Student: The starting design is a 69-residue minibinder against a family 2 glycosyl transferase from Capnocytophaga. How does it sit?

Target: MKTTLLITTYNRPDALELCLMSVLRQTHLPDEVLIADDGSTANTKELIDTYRTKFPIPVIHIWHEDKGFRRTVILNRAFLVAKGDYIIQVDGDLILGRHFIADHINFAKEKCIAKGRRVCLSQKETDRLLKEKSLKVSIFLQGTTMREHGIRIPFYNQLFSPKEKATGDGVGGGNMAYWKADALAINGYNMDIQGWGPEDWEFAQRLVHFGCKQRKLKFGAIQFHLEHNTYPKQPTEAHLRMVEELKKNKNIRCTNGVEQINNLIEQVKIYE

Starting binder: MFEYEFDYTPEEKAENLKEIIKTSNDPDAIALIIIYLIENGLIGDEELREAIKRLEEVRKEVLKEEEKQ

Structure prediction before any mutation:
Amino acid sequence: MKTTLLITTYNRPDALELCLMSVLRQTHLPDEVLIADDGSTANTKELIDTYRTKFPIPVIHIWHEDKGFRRTVILNRAFLVAKGDYIIQVDGDLILGRHFIADHINFAKEKCIAKGRRVCLSQKETDRLLKEKSLKVSIFLQGTTMREHGIRIPFYNQLFSPKEKATGDGVGGGNMAYWKADALAINGYNMDIQGWGPEDWEFAQRLVHFGCKQRKLKFGAIQFHLEHNTYPKQPTEAHLRMVEELKKNKNIRCTNGVEQINNLIEQVKIYE
Amino acid sequence: MFEYEFDYTPEEKAENLKEIIKTSNDPDAIALIIIYLIENGLIGDEELREAIKRLEEVRKEVLKEEEKQ
Repeated sequence: MKTTLLITTYNRPDALELCLMSVLRQTHLPDEVLIADDGSTANTKELIDTYRTKFPIPVIHIWHEDKGFRRTVILNRAFLVAKGDYIIQVDGDLILGRHFIADHINFAKEKCIAKGRRVCLSQKETDRLLKEKSLKVSIFLQGTTMREHGIRIPFYNQLFSPKEKATGDGVGGGNMAYWKADALAINGYNMDIQGWGPEDWEFAQRLVHFGCKQRKLKFGAIQFHLEHNTYPKQPTEAHLRMVEELKKNKNIRCTNGVEQINNLIEQVKIYE
Repeated sequence: MFEYEFDYTPEEKAENLKEIIKTSNDPDAIALIIIYLIENGLIGDEELREAIKRLEEVRKEVLKEEEKQ
């Protein structure tokens, strides 16, 4: 099984640096790192170029011009570049635990979506780690949340078999894994969704309609989120209606997805 | 059994695990934590009684969720 670690990023090179440092220390490296860049300025490319020389595996950087929050578009571009069979998807503002890749590989199952968890670091801890360029997280600082998610129990998923759910509910692209072939079969991400919204939820629901099941990866694939500017974390009424309509109509393929990527006329760069 | 990403003192680990018992909604994790704390002598009788009560509360809540489905 070939693996692609798919990292999304936009103009946060200090956080991306910690993410890449944490990839370098993995007990099992992915077969490639693919950085899906939603139009960052040059200092992000400079960082990626610097780190590429440190990696014993390919580090591919796909970039398109900045036209706002178009995460669905850059993810679809990434699907066409990715060479892995299995996609392990994270945000670029995470510190990955040392077993993150290995835990996802061991959890992988055909026709399944793996959903992992995260520890949410306080702003104080985030600022310290960024200033020090350090991966040494302290989970005891006030304001750090979801601390349970920072504990690894290697035998947990063997002892307590994960439930398989026919729903896209509860996924998030910050810790998710799935088969590239399944993603392409549903025409990738729906590019009619722009900005922060239900794009991962909608994507996962269409995977479910395609026949996939969601499996929650507990006590493994550990990651720590570096605090940033806050968005609403709760779904809007529009998000809830969109997903409820999708559950009713059972659509599998979106009409504006990966196969429509060439309808976009814009600057795209791929650095290898 | 319980792996932390970084080196924490035994006291920090024990305190973190006891906090998880109070806040987790995963009864299997709570049960494993209780066993670990007993085996390593890291929990006293009063704390253990509270931990078992918490485990029972969480198991009841999971049962309710399953009955609604």

Tutor: Its N-terminal loop lies across the target. Binder Phe2 and Tyr4 meet target Ile151, Glu3 pairs backbones and charges with target Arg152, and Phe6 rests on target Val137 and Phe224. The binder's first helix covers target Phe140 and Glu148, its second reaches target Ile153, Phe160 and Phe219, and between them Asp26 forms a salt bridge with target Lys218. All structures and outcomes here are computed, with each effect judged by a predicted interface score and nothing measured in a lab.

Student: Each trial is compared with the best design so far, the baseline. What does p.Tyr4Met/p.Glu5Val/p.Phe6Trp do?

Tutor: It is predicted to diminish binding. Binder Met4 only grazes target Ile151, where tyrosine covered it and Ile139. Val5 lacks glutamate's polar tip, losing a salt bridge to target Arg25 and a hydrogen bond to the Arg98 backbone. Trp6 keeps target Phe224 but trades Leu135 through Val137 for Ile139 and Gly150. Any of these could contribute.

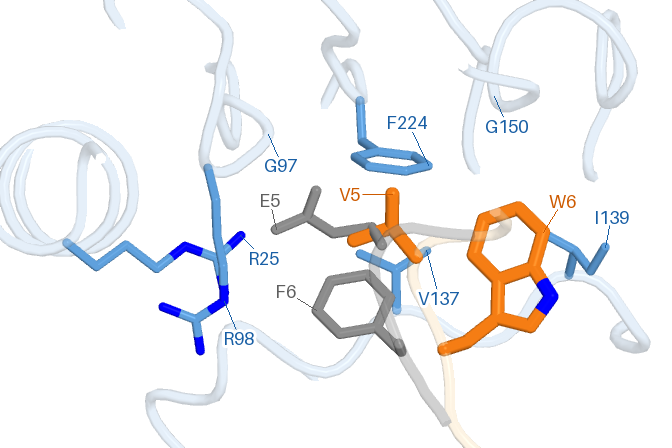
The p.Phe6Trp and p.Glu5Val swaps near target Arg25, Arg98 and Phe224, with old side chains gray, new ones orange and target residues blue. In every panel, a dashed line is a polar contact in that particular model; a bond that most other predictions lack is treated as absent in the text.

Student: And p.Tyr8Leu/p.Glu19Gln/p.Ser24Asn?

Tutor: That is far inferior by the score, and no reliable pose emerges. In the baseline, binder Tyr8 lies on target Ile139 and Phe140 and hydrogen-bonds to the Val137 backbone, which a leucine side chain cannot do. Ser24 bonds to target Glu148, while Glu19 hardly reaches target Arg147. Without a pose, the cause stays uncertain.

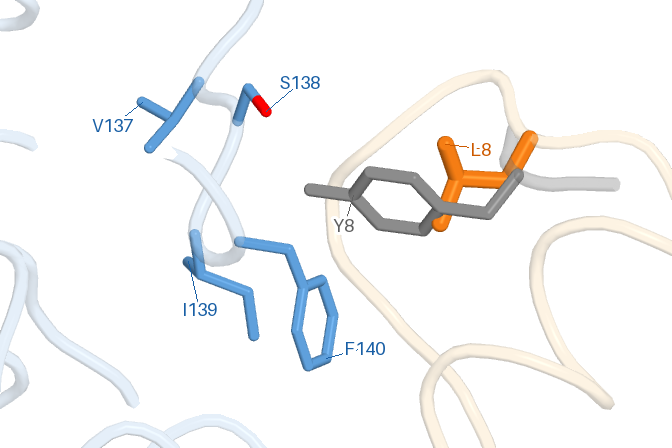
The p.Tyr8Leu swap beside target Val137, Ile139 and Phe140.

Student: What about p.Phe6Met/p.Ser24Asn/p.Asp26Leu?

Tutor: It is predicted to be strongly deleterious, with no dependable placement. The binder gives up its ring against target Phe224, the serine bonded to target Glu148, and the carboxylate that engaged target Lys218 and Tyr156. Leucine can replace neither of that aspartate's polar bonds.

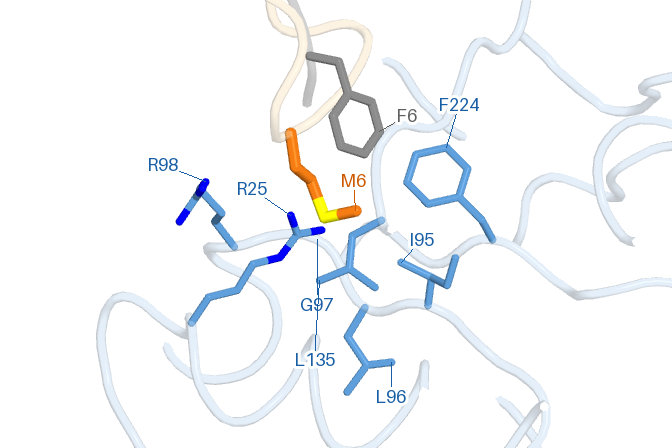
The p.Phe6Met swap near target Arg25, Leu135 and Phe224.

Student: How does p.Asp7Glu fare alone?

Tutor: It is predicted to be neutral, so the baseline stays. Binder Asp7 has no stable partner, and the longer glutamate merely brushes target Lys136. The charges are complementary, but apparently the touch is too light to matter.

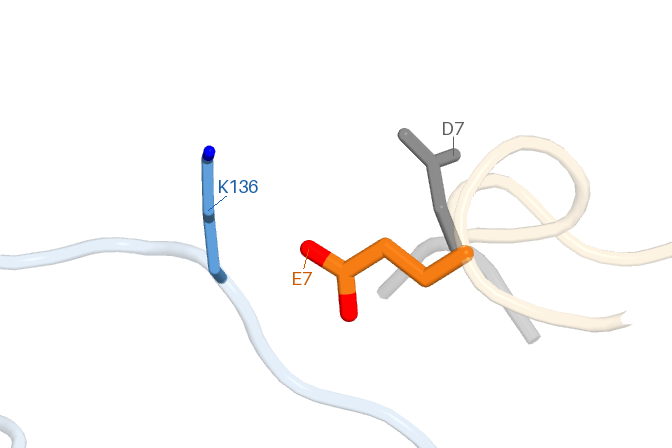
The p.Asp7Glu swap beside target Lys136, with the old binder laid onto the new pose.

Student: Take p.Tyr4Lys/p.Asp26Asn/p.Glu66Ile.

Tutor: The prediction is sharply diminished binding, and the pose is unresolved. Binder position 4 brings a charge to where tyrosine met the oily target Ile139 and Ile151. Positions 26 and 66 lose the charges that paired with target Lys218 and Lys163. Each is a plausible cost.

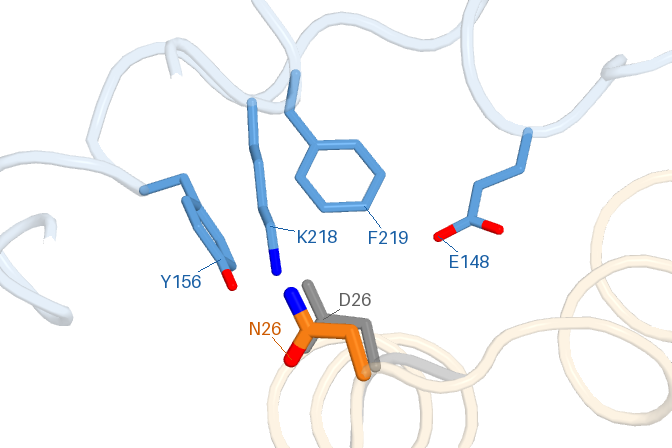
The p.Asp26Asn swap near target Glu148, Tyr156 and Lys218, with the variant laid onto the earlier pose.

Student: What happens with p.Phe2Gly/p.Phe6Leu/p.Glu12Arg?

Tutor: It is far inferior by the score and finds no trustworthy pose. Glycine removes the binder side chain covering target Ile151 and Ile153, and probably loosens the loop. Leu6 offers less surface than the ring did to target Phe224, and position 12, on the first helix against target Phe140, reverses its charge. Their shares cannot be separated.

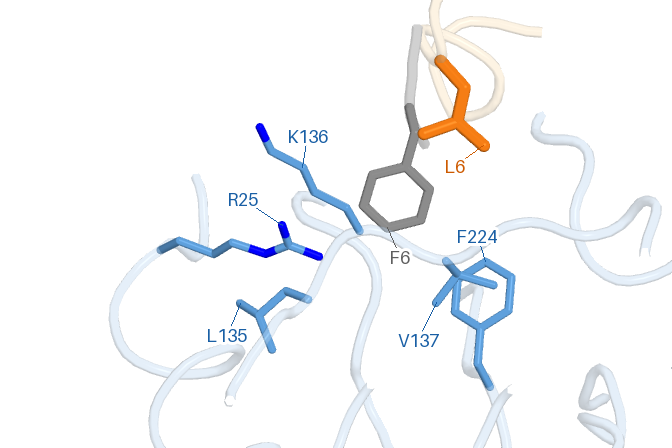
The p.Phe6Leu swap near target Leu135, Val137 and Phe224, with the variant laid onto the earlier pose.

Student: And p.Phe2Leu/p.Asp7Glu/p.Leu32Phe?

Tutor: This is predicted to boost binding, and all three swaps enter the baseline. On the binder's second helix, Phe32 keeps leucine's contacts with target Ile153 and Phe160 and adds Tyr156, a patch that plausibly suits an aromatic ring. Leu2 holds target Ile151 but releases Ile153. Glu7 still just skims target Lys136 and was neutral alone, so the gain probably involves position 2, 32 or both.

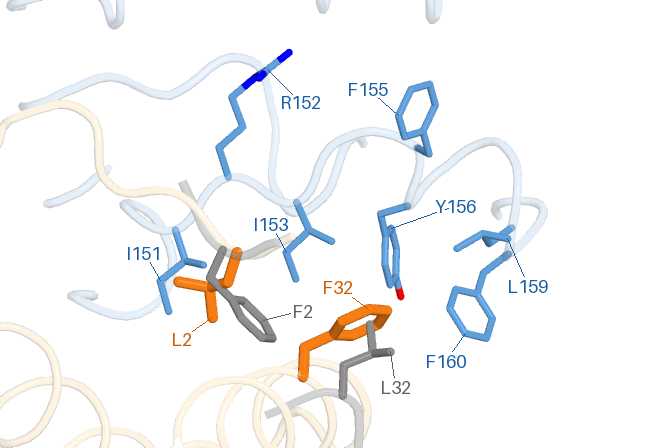
The p.Leu32Phe and p.Phe2Leu swaps by target Ile151, Ile153, Tyr156 and Phe160.

Student: What does p.Asn16Phe do to the first helix?

Tutor: It is predicted to be deleterious. Binder Asn16 touches target Ile139 in this baseline, and the ring extends that to Phe140 and Arg147. Meanwhile, binder Tyr8 moves from target Ile139 to Phe140, and binder Glu15 loses Phe140. The ring may unsettle its neighbors in this setting, though the contacts do not clearly explain the drop.

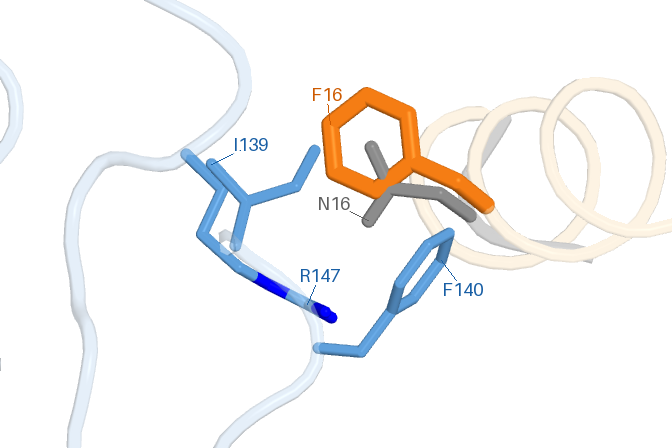
The p.Asn16Phe swap beside target Ile139, Phe140 and Arg147.

Student: How about p.Met1Ser/p.Tyr4Phe/p.Glu7Arg?

Tutor: Binding is predicted to diminish greatly, and the pose shifts. Binder Ser1 loses methionine's faint touch around target Arg152, position 4 leaves target Ile139 for Ser138 and Phe224, and Arg7 sits near the like-charged target Arg128. Binder Leu2 also comes off target Ile151, and Glu3 loses its backbone pairing with target Arg152. The displaced loop is a likely cost, whichever swap moves it.

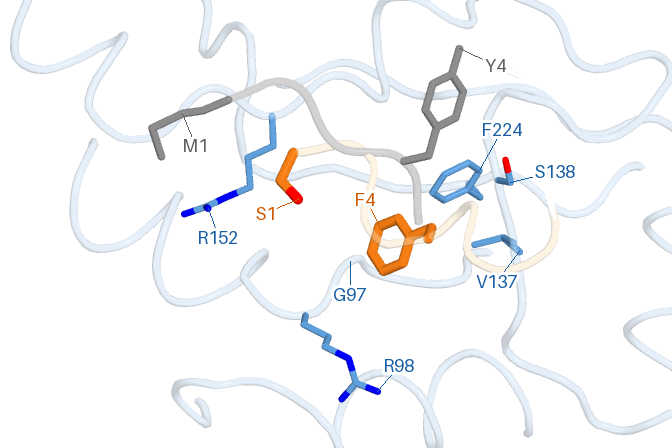
The p.Tyr4Phe and p.Met1Ser swaps near target Ser138, Arg152 and Phe224, with the old binder laid onto the new pose.

Student: And p.Tyr4Leu by itself?

Tutor: It is superior by the score and is carried forward. Binder Tyr4 rests on target Ile139 in this baseline, whereas leucine settles on Ile151. Binder Glu7 gains a backbone hydrogen bond with target Lys136, although Glu66 loses its salt bridge to target Lys163. A compact, branched side chain may seat the loop better.

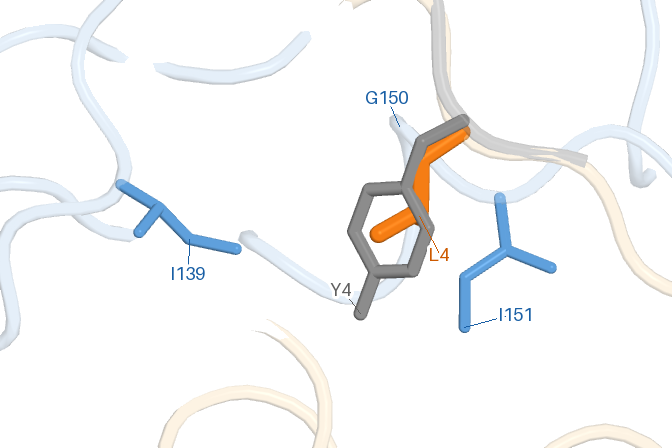
The p.Tyr4Leu swap near target Ile139, Gly150 and Ile151.

Student: What comes of p.Ser24Thr?

Tutor: The score is essentially unchanged, and serine stays. In the loop after the binder's first helix, threonine preserves the hydrogen bond to target Glu148 and adds some packing against it. Either small hydroxyl residue seems to serve.

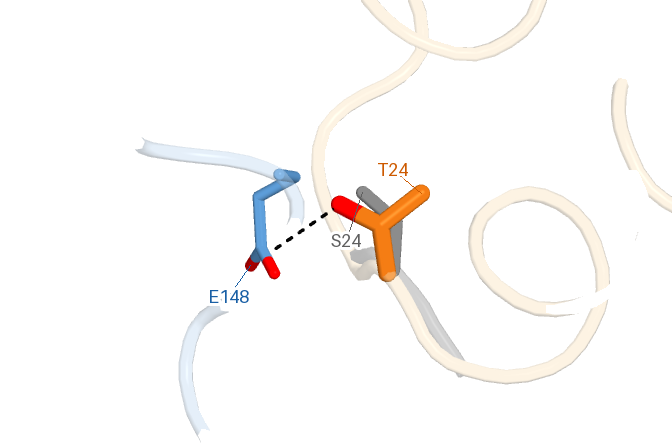
The p.Ser24Thr swap beside target Glu148.

Student: Consider p.Glu15Asp/p.Glu19Phe/p.Asp26His.

Tutor: A large loss of binding is predicted. Binder position 15 has no lasting contact either way, and Phe19 leans on target Arg147, which glutamate only grazed. His26 meets target Phe219 but gives up the Lys218 salt bridge, and binder Ser24 loses its hydrogen bond to target Glu148. Those polar links may outweigh both the new packing and the relief from Asp26 sitting near the like-charged Glu148.

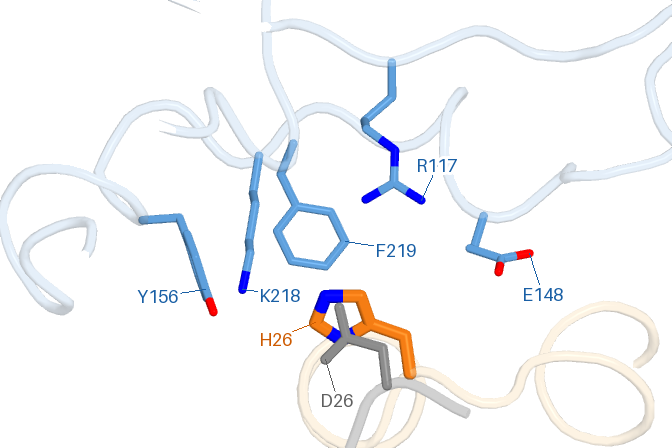
The p.Asp26His swap near target Glu148, Lys218 and Phe219.

Student: What about p.Glu7Asn/p.Tyr8Gln/p.Lys13Tyr?

Tutor: It is far inferior by the score. Binder Asn7 pairs backbones with target Val137, replacing the bond to Lys136. Gln8 bonds to the target backbone at Ile139 instead of Val137, and trades tyrosine's packing on Ile139 for Ser138 and Phe140. Tyr13 loses lysine's faint touch on target Ile139. Binder Glu5 also parts from target Arg25, and Phe6 from target Leu135 and Lys136. The loop rearranges, but that hardly explains so large a drop.

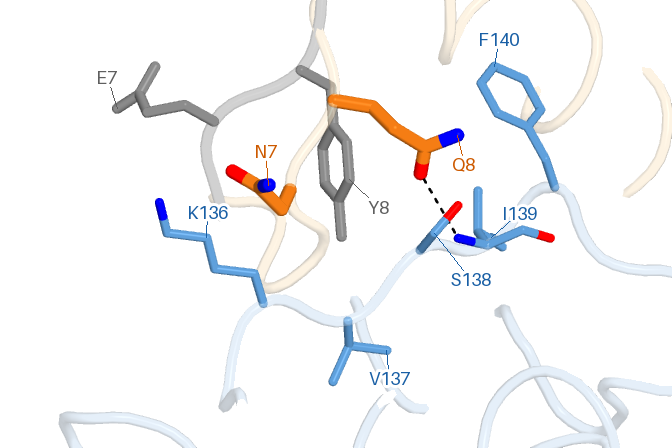
The p.Tyr8Gln and p.Glu7Asn swaps along target Lys136 through Phe140.

Student: And p.Phe6Tyr/p.Glu15Arg/p.Ala29Trp?

Tutor: These are predicted to be strongly deleterious. Binder Tyr6 hydrogen-bonds to target Arg25 and the Leu135 and Lys136 backbone, but leaves Phe224. Position 15 remains unengaged. Trp29 spreads beyond alanine's partner, target Phe219, to Glu148, His149, Ile151 and Lys218. Binder Glu7 loses its backbone bond, and Tyr8 and Glu12 slip off target Ile139. The added bulk may force a poorer fit despite the new contacts.

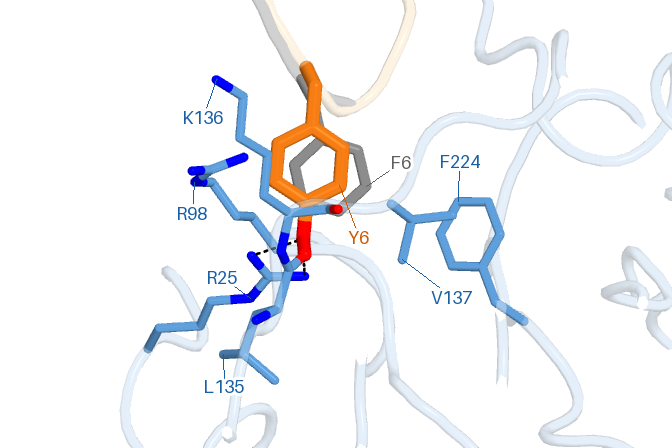
The p.Phe6Tyr swap near target Arg25, Leu135, Lys136 and Phe224.

Student: What does p.Lys13Ala/p.Asn16Phe/p.Ala29Leu give?

Tutor: The set is predicted to be beneficial and joins the baseline. Binder Ala13 drops lysine's marginal contact. Phe16 expands from target Ile139 to Phe140, Arg147 and Ile151, while Leu29 adds target Ile151 to Phe219, so both helices now cover that isoleucine. Binder Glu5 switches its salt bridge from target Arg25 to Arg152. Phe16 alone was inferior earlier, so its value seems to depend on context, perhaps Ala13, Leu29 or the since-added Leu4.

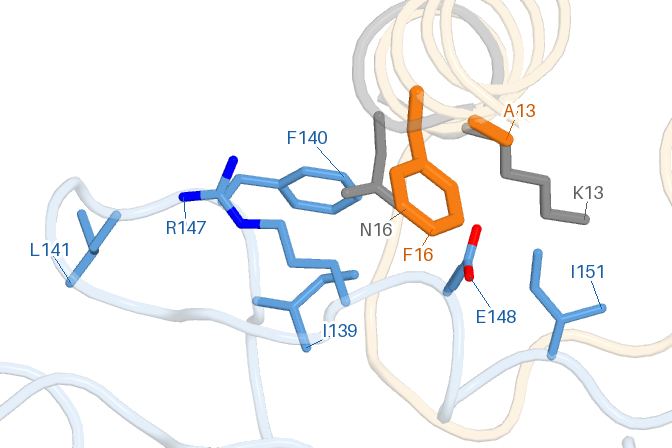
The p.Asn16Phe and p.Lys13Ala swaps near target Ile139, Phe140, Arg147 and Ile151.

Student: And p.Phe16Asp/p.Leu29Ala/p.Glu67Ala?

Tutor: That is predicted to diminish binding severely. Binder Asp16 puts a charge against target Ile139 and Phe140 and loses Arg147 and Ile151. Ala29 keeps only target Phe219, and binder Leu4 also leaves Ile151. Position 67, near the binder's C-terminus, holds no target contact in either form. Uncovering the hydrophobic patch is the likeliest explanation.

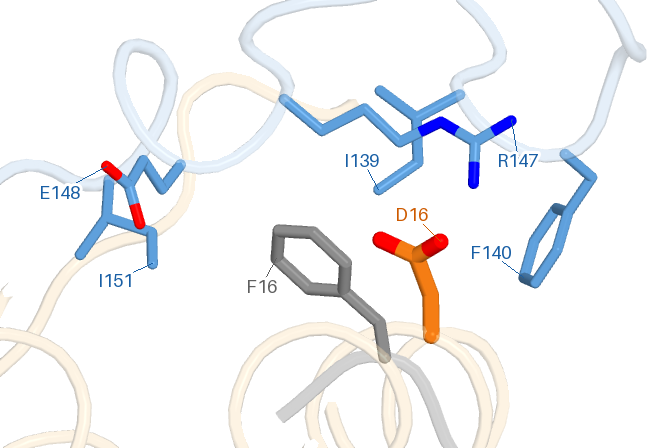
The p.Phe16Asp swap near target Ile139, Phe140, Arg147 and Ile151.

Student: Which design is best overall?

Tutor: The one carrying p.Phe2Leu/p.Tyr4Leu/p.Asp7Glu/p.Lys13Ala/p.Asn16Phe/p.Ala29Leu/p.Leu32Phe. It is far superior to the start by the score, with a confidently predicted interface.

Final binder: MLELEFEYTPEEAAEFLKEIIKTSNDPDLIAFIIIYLIENGLIGDEELREAIKRLEEVRKEVLKEEEKQ

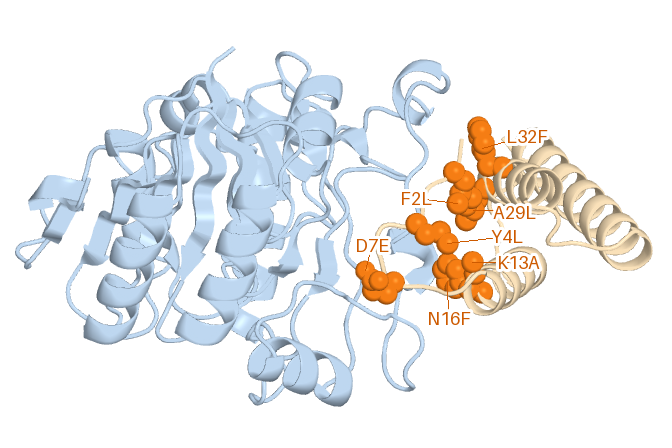
The whole final complex, with the target pale blue, the binder pale orange and side chains that differ from the start as orange spheres.

Student: So what does this target want from a binder?

Tutor: The predictions favor hydrophobic cover around target Ile151, supplied by binder Leu2, Leu4, Phe16 and Leu29, though Phe16 is favored only in combination. Aromatic rings flank it: binder Phe6 on target Phe224, Tyr8 on target Phe140, and Phe32 among target Ile153, Tyr156 and Phe160. Polar links complete the fit, with binder Glu3 and Glu5 facing target Arg152, Asp26 facing target Lys218, and backbone pairing from positions 3 and 7.

They disfavor variants that replace binder Phe6, Tyr8 or Asp26, or that put charge at 4 or 16, glycine at 2, arginine at 7 or tryptophan at 29. All of those come with other swaps, so they are cautions rather than isolated effects. Above all, the predictions favor side chains that fit alongside their neighbors, since extra contacts alone do not ensure a better design.